The surface that the binder covers on acylphosphatase from Borrelia garinii subsp. bavariensis centres on a helix, which offers aromatic side chains near one end and amides toward the other. A glycine-rich loop leads into this helix, and a loop bearing lysine and tyrosine lies alongside. The binder is a helical miniprotein of 67 residues. All structures and binding outcomes here are computational estimates, and none has been measured.

Target sequence: MYKQQYFISGKVQGVGFRFFTEQIANNMKLKGFVKNLNDGRVEIVAFFNTNEQMKKFEKLLKNGNKYSNIENIEKKTLDENYPFQFNNFKIYY

Starting binder: MEELIKELEELAKEFEGYPSYKSSVKIAIKDLQEYFKRDISDEEKRQFAIERIMAFRSILDILKAEQ

Modelled complex:
């Protein structure tokens, strides 16, 4: 299992990016969340079963939403001490 | 407001070969119809709808590009 946290900078709020992310993640049956941060970034936590699933998700994030403009993606691997679990993928507010 | 619902209805037709996404568009239409009943500004209702339209148009472009 691959547990990833993303912090996404750019024109990413108010352009349907969270809803796009939720739909892509649900279609891929991923677990986690997407959330707007007060500093203008978007946070995503996603759990993947395979490296291929992770690469597909990341490609879709980078290139898929034509109304957003991503300036930076900070990626962190979460370890087994990460305490939260998820049974679906949802937008958090 | 009816124009935004019509736009999503037309988008649902574009997802005919993708039943999971077509279902998601139909759910979004139901959500919008309930959201439009709320005592909130027309601008807030439009933004709610536009963000969904934006997302589904982006998804449709991805799917067409992968044909």
């Amino acid at each position: 299992m691959y547990k990833q946290q993303y912090f996404i900078s750019g024109k990413v709020q108010g352009v349907g990016f969270r809803f796009f992310t939720e739909q892509i993640a649900n279609n891929m049956k991923l677990k986690g969340f997407v959330k707007n941060l007060n500093d203008g970034r978007v946070e995503i936590v996603a759990f993947f079963n395979t490296n291929e699933q992770m690469k597909k998700f990341e490609k879709l994030l980078k290139n898929g939403n034509k109304y957003s403009n991503i300036e930076n993606i900070e990626k962190k691997t979460l370890d087994e001490n990460y305490p939260f679990q998820f049974n679906n993928f949802k937008i958090y507010y | 407001m009816e124009e935004l619902i019509k736009e999503l209805e037309e988008l649902a037709k574009e997802f005919e070969g993708y039943p999971s996404y077509k279902s998601s568009v139909k759910i979004a239409i139901k959500d919008l119809q309930e959201y439009f009943k709320r005592d909130i500004s027309d601008e807030e209702k439009r933004q709610f709808a536009i963000e969904r339209i934006m997302a589904f148009r982006s998804i449709l472009d991805i799917l067409k590009a992968e044909q």

The binder's third helix supplies most of the starting interface. Its Ala55, Ser58, Ile59 and Ile62 gather around target Phe20, while its Arg52, Ala55 and Phe56 meet target Phe19. From the second helix, Tyr21 and Ser24 reach the target's amides. Each variant is made from the best design so far, the incumbent, and its changes are kept only if it takes the incumbent's place.

The E51Q/I62M variant is predicted to bind about as well as the starting design. In the third helix, Gln51 keeps the glutamate's contacts with target Gly14 and Gly16 and adds Phe19, while the flexible Met62 exchanges target Gly64 for Ile24. Binder Gln47 loses its hydrogen bond to the target's Gly14 backbone, so gains and losses may cancel.

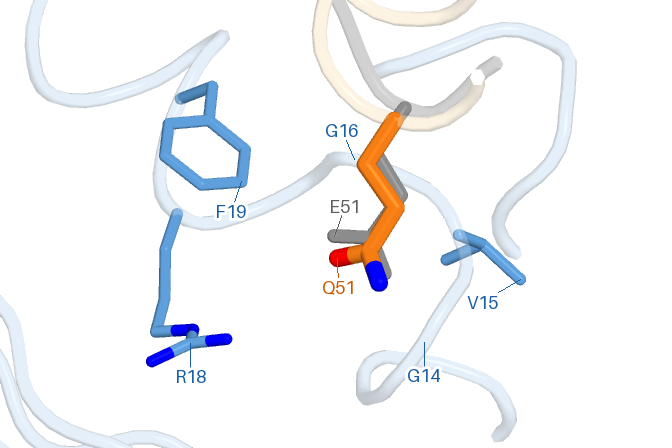
E51Q beside target Gly14, Gly16 and Phe19, with the old side chain gray, the new one orange and target residues blue. These views use one predicted model apiece and draw its polar contacts as dashes; the text follows the consensus of the predictions, so the two can differ.

Predicted affinity for I62Y is compromised. The binder's isoleucine touches target Phe20, Leu60 and Gly64, whereas tyrosine retains only Leu60. The rigid ring seems to fit this nonpolar patch less well than an aliphatic chain.

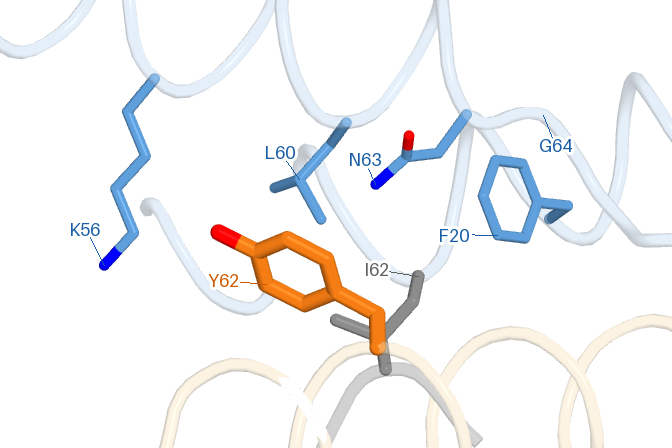
I62Y with target Phe20, Leu60 and Gly64.

The computed effect of R52Q/A55Y/R57K on binding, judged against the incumbent, is a large reduction. No reliable bound arrangement emerges. Binder Arg52 ordinarily rests on target Phe19, Ala55 sits against both target phenylalanines, and binder Arg57 is peripheral. Crowding by tyrosine in the alanine's place is plausible, although the three changes cannot be separated.

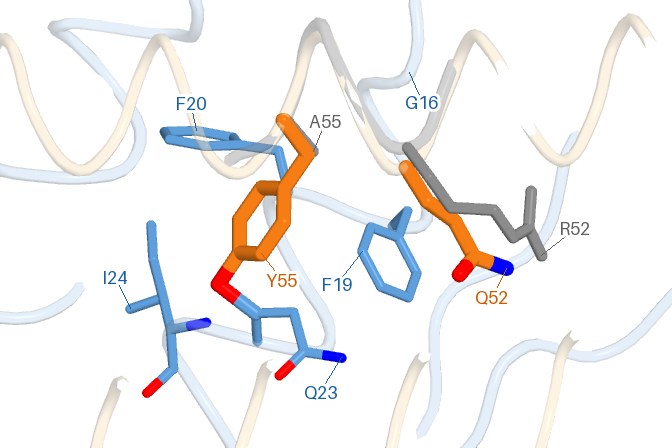
A55Y and R52Q with target Phe19, Phe20 and Gln23.

The S24E/M54L/S58W variant is expected to bind far less avidly than the incumbent, and its position on the target is uncertain. It replaces binder Ser24, which hydrogen-bonds to target Gln23, and binder Met54, which lies against target Val15 and Tyr67. It also puts a bulky indole where the small Ser58 bonds to the backbone of target Lys66. Any of these could contribute.

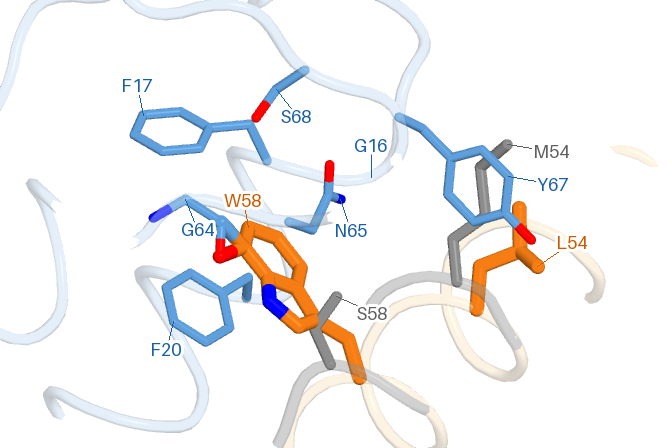
S58W and M54L with target Phe20, Asn65 and Tyr67.

Modelled affinity for S24F/A55P is severely compromised, with no well-defined complex to inspect. Phenylalanine cannot reproduce the serine's side-chain hydrogen bond to target Gln23, and proline can strain a helix, but this pairing does not show which matters.

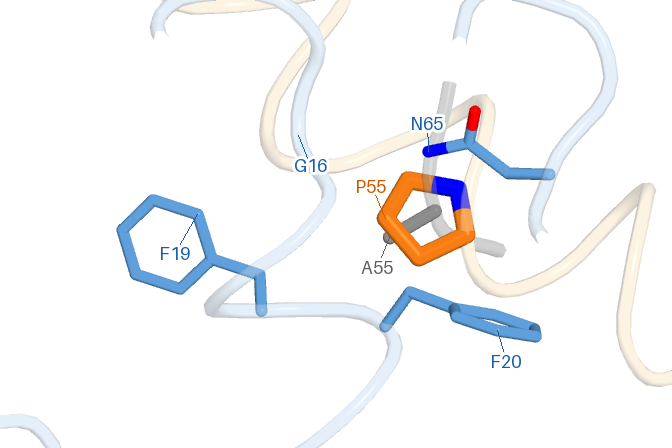
A55P with target Gly16, Phe19, Phe20 and Asn65.

The predicted effect of M54F/A55P/F56L is neutral. Binder Pro55 keeps both target phenylalanines and adds Gly16 and Asn65, so proline can be accommodated here, at least in this company. Binder Phe54 retains target Tyr67 but gives up Val15, which binder Ile50 picks up, and Leu56 preserves the contacts of the ring it replaces. The starting design remains the incumbent.

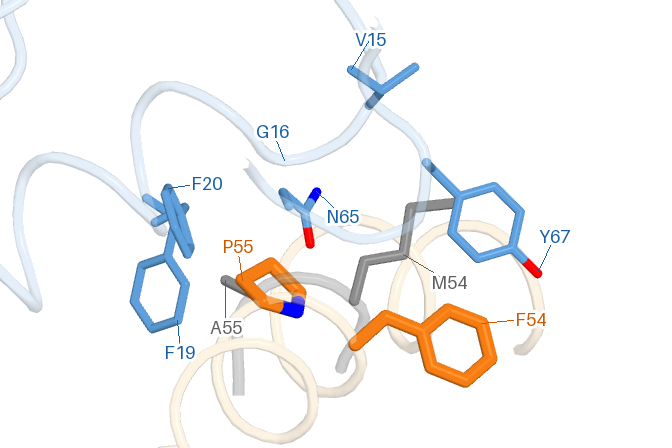
A55P and M54F with target Val15, Phe19, Phe20 and Tyr67.

The R52Q/F56P/I62L variant is predicted to bind much less avidly, and it cannot be placed with confidence. All three changes alter third-helix residues that touch target Phe19 or Phe20. Shortening the arginine and replacing a ring with proline may uncover Phe19 or distort the helix.

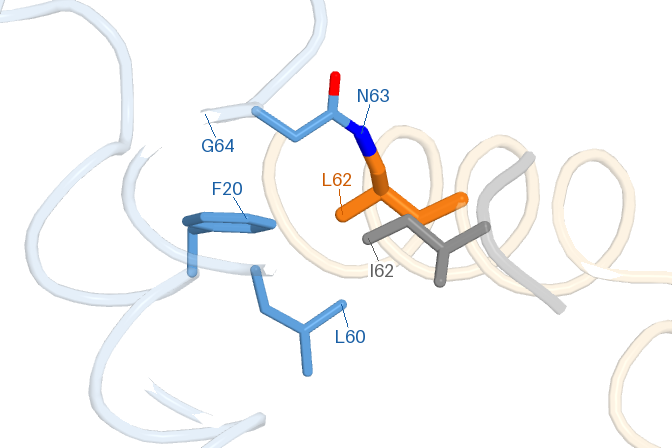
I62L with target Phe20, Leu60 and Gly64.

Expected affinity for S24L is essentially unaltered. This second-helix position gives up its hydrogen bond to target Gln23, and the leucine instead leans against Gln23 and Asn26. In this setting, added surface contact appears to compensate for the polar interaction.

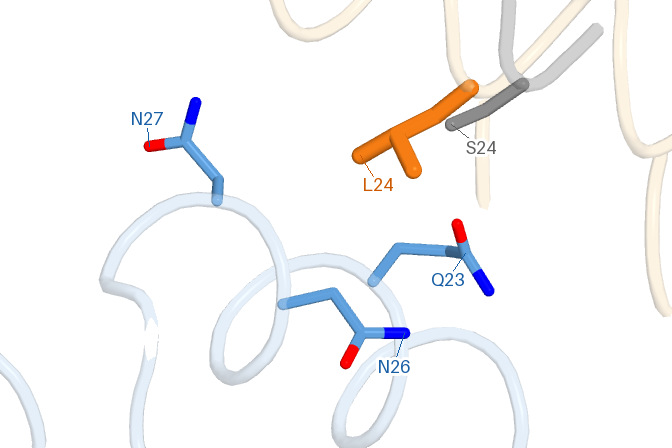
S24L with target Gln23, Asn26 and Asn27.

The computed effect of Y18F/Y21W is an improvement, and this variant becomes the incumbent. Binder Tyr21 lies against target Gln23 and Asn27, hydrogen-bonding to the latter. Tryptophan keeps both neighbours and extends to target Ile24, although that hydrogen bond disappears, as does the one from binder Ser24. Broader nonpolar coverage by the indole is a reasonable explanation. Binder residue 18, in a loop, makes no lasting target contact in either form, but an indirect contribution cannot be excluded.

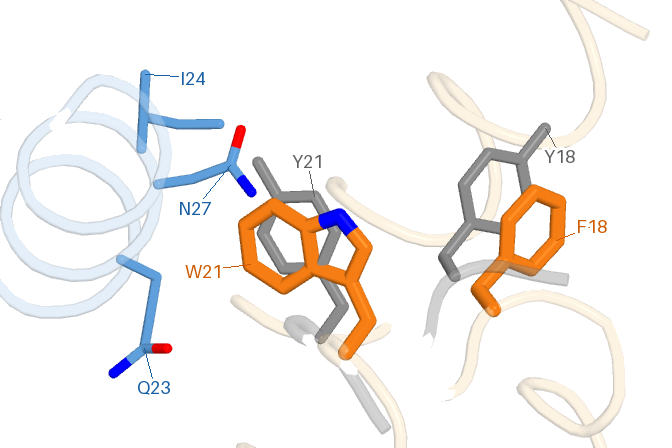
Y21W and Y18F with target Gln23, Ile24 and Asn27.

The S23K/S24L variant is expected to bind less avidly than the new incumbent. Binder Lys23 stays clear of the target, while binder Leu24 touches target Asn27 and binder Ser20 gains a hydrogen bond to it. On the third helix, however, Glu51 loses target Gly14, and Ile62 loses target Leu60 and Gly64. A gain along one helix may come at the expense of the other's seating.

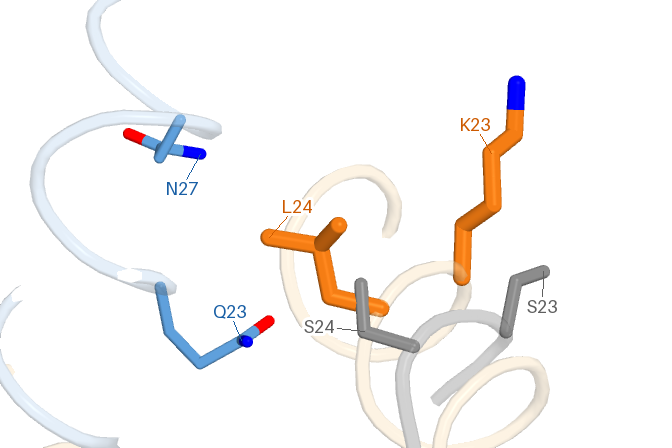
S24L and S23K with target Gln23 and Asn27.

Predicted affinity for V25L/F56W is about unchanged. Binder position 25 has no persistent target partner before or after. Trp56 keeps target Gln23 but loses the phenylalanine's contact with target Phe19, while binder Phe48 settles against target Tyr93. Contact seems to be redistributed with little net benefit.

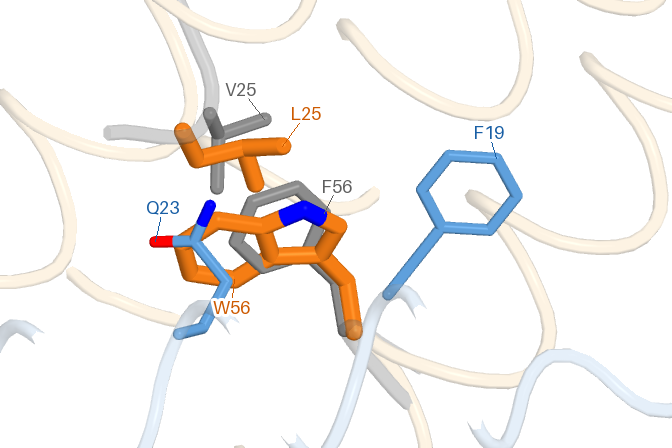
F56W and V25L with target Phe19 and Gln23.

The modelled effect of S24L/R57A is a reduction in binding. Binder Leu24 and Ser20 again engage target Asn27, and binder Ile62 again leaves target Leu60 and Gly64. Alanine also removes most of the contact that this incumbent's Arg57 makes with target Tyr67. The repeated pattern suggests that Leu24, harmless earlier, is less welcome once Trp21 is present, though it is never tested alone in that background.

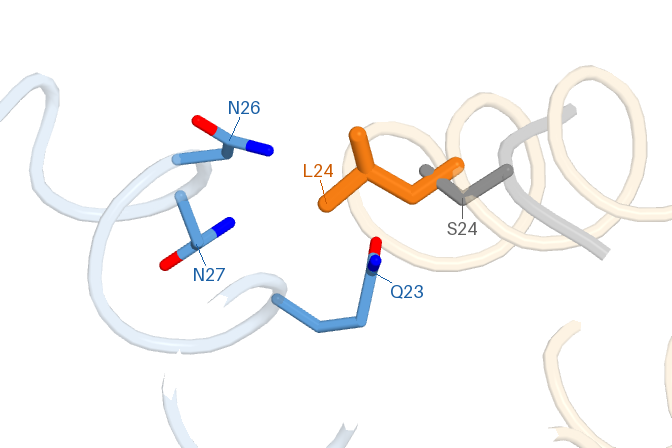
S24L with target Gln23, Asn26 and Asn27.

The I27K/F56W/R57A variant is predicted to bind far less avidly than the incumbent. Binder Trp56 touches target Gln23 without Phe19, Ala57 only grazes the target's Tyr67 loop, and binder Ile62 loses target Gly64. Neither isoleucine nor lysine at binder position 27 holds a steady contact. These modest differences do not explain so large a fall.

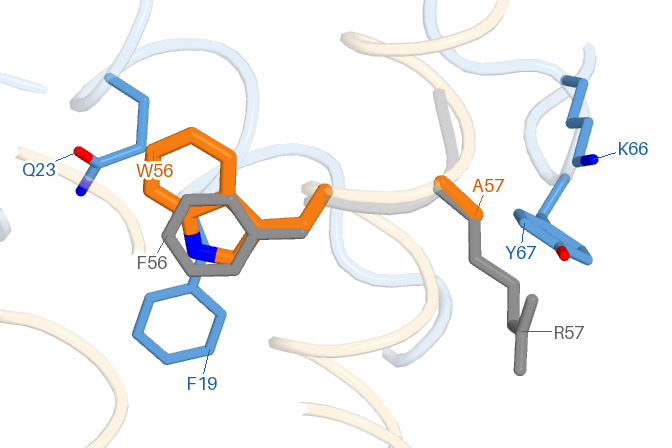
F56W and R57A with target Phe19, Gln23, Lys66 and Tyr67.

Computed affinity for E9Q/A49G/R57A is compromised. Binder positions 9 and 49, in the first and third helices, lie outside the interface, although glycine may make its helix less stable. Contact with target Tyr67 again dwindles as the arginine is shortened, and binder Ile62 parts from target Leu60. The cost cannot be assigned to one change.

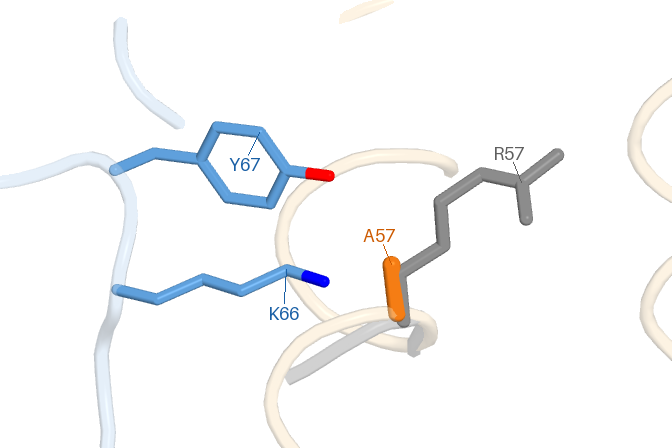
R57A with target Lys66 and Tyr67.

The predicted effect of F48H is an improvement, and the change is carried forward. Phenylalanine at this third-helix position only brushes target Tyr93, whereas histidine rests against target Phe19. Nearby, binder Glu51 gains a hydrogen bond to the backbone of target Gly16. Here the benefit belongs to a single change, perhaps because the smaller, more polar ring lets the helix sit better against the glycine-rich loop.

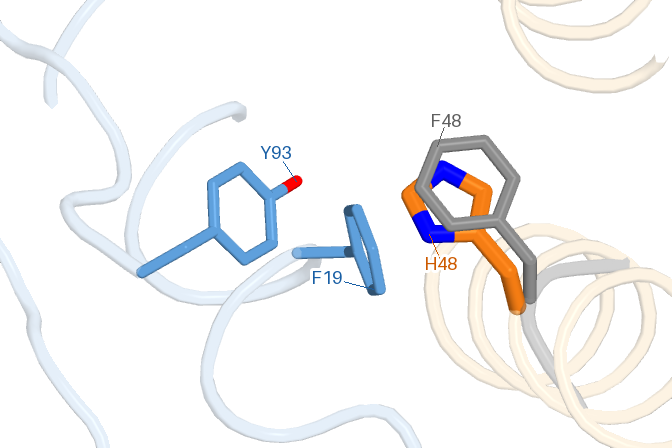
F48H with target Phe19 and Tyr93.

The A28S/I50K variant is expected to bind about as well as the incumbent, which now carries His48. Neither position, in the binder's second and third helices respectively, engages the target steadily before or after, which probably explains why more polar side chains are tolerated.

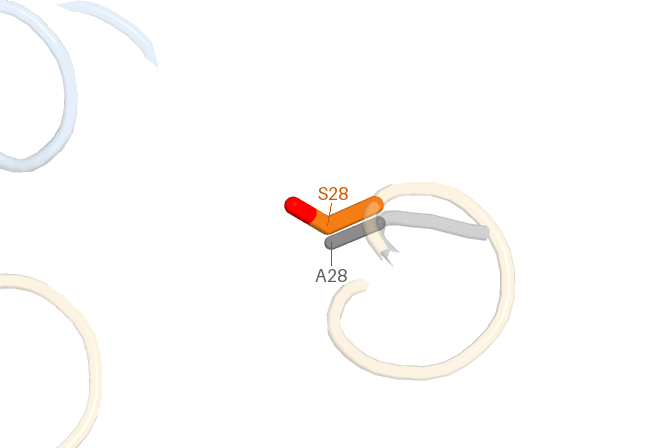
A28S, with no target residue near enough to be drawn.

Modelled affinity for S24L/F56W/R57A is severely compromised, and no dependable binding geometry is found. In the incumbent, Phe56 lies against target Gln23, Ser24 skims that same residue, and Arg57 is marginal. Enlarging both neighbours of Gln23 at once might crowd it, but there are no new contacts to confirm this.

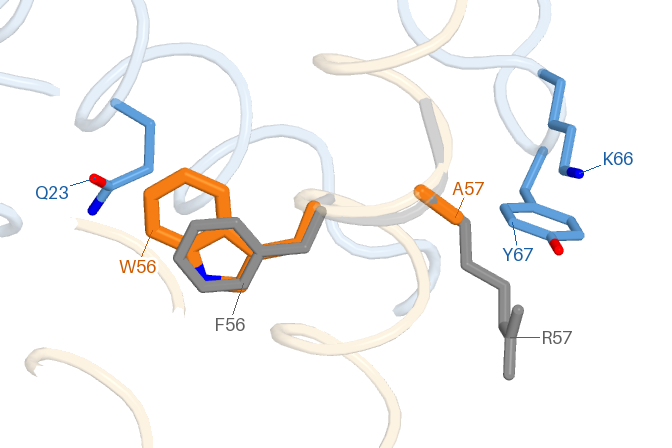
F56W and R57A with target Gln23, Lys66 and Tyr67.

The computed effect of S23K/F56W/R57A is an improvement, and all three changes are kept. Binder Trp56 lies against target Gln23 and also hydrogen-bonds to it, which a phenylalanine side chain cannot do. Binder Ser24 bonds to Gln23 through both side chain and backbone, and the backbone of binder Ser20 bonds to target Asn27. This polar network appears to outweigh lost packing between binder Asp61 and target Lys66, and between binder Ile62 and target Gly64. The new Lys23 has no stable target partner, and Ala57 remains peripheral. The preceding variant shares F56W/R57A, so the contrast lies in keeping Ser24, adding Lys23, or both.

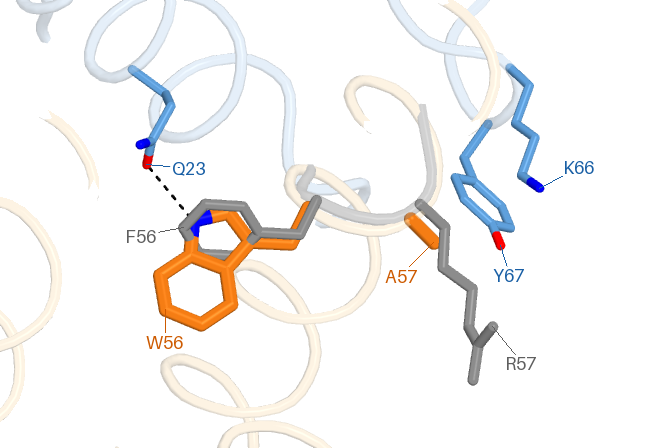
F56W and R57A beside target Gln23, Lys66 and Tyr67.

This variant is the best design overall. It carries Y18F/Y21W/S23K/F48H/F56W/R57A, has a confidently modelled interface, and is predicted to bind far better than the start.

Final binder: MEELIKELEELAKEFEGFPSWKKSVKIAIKDLQEYFKRDISDEEKRQHAIERIMAWASILDILKAEQ

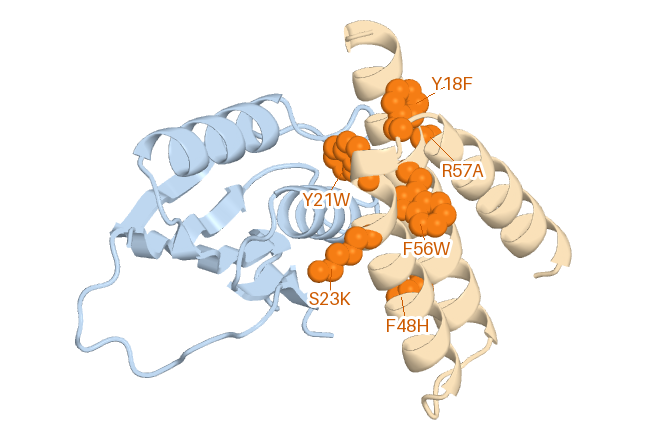
The whole final complex, with the target pale blue, the binder pale orange and side chains that differ from the start as orange spheres.

The predictions favor a binder whose third helix fits closely over target Phe19 and Phe20. That means compact residues at binder positions 55 and 58, aliphatic chains at 59 and 62, and histidine at 48 beside target Phe19. Binder Met54 covers target Val15 and Tyr67. Polar anchors surround this centre: binder Gln47, Glu51 and Ser58 hydrogen-bond to target loop backbones, and binder Glu51, Arg52 and Asp61 form salt bridges with target Arg18, Glu22 and Lys66, respectively. At the edge, binder Asp31, Tyr35, Arg38 and His48 gather around target Tyr93.

Around target Gln23 and Asn27, the predictions favor broad rings combined with small hydrogen-bonding residues: binder Trp21, introduced with Phe18, and Trp56 in the company of Lys23, Ser24 and Ala57. They disfavor tyrosine at binder position 62, and combinations that put large aromatics at 55 or 58, glutamine at 52, proline at 56, or leucine at 24 alongside Trp21. Because F56W/R57A appears both in severe predicted losses and in the best design, such changes are best judged together with their neighbours.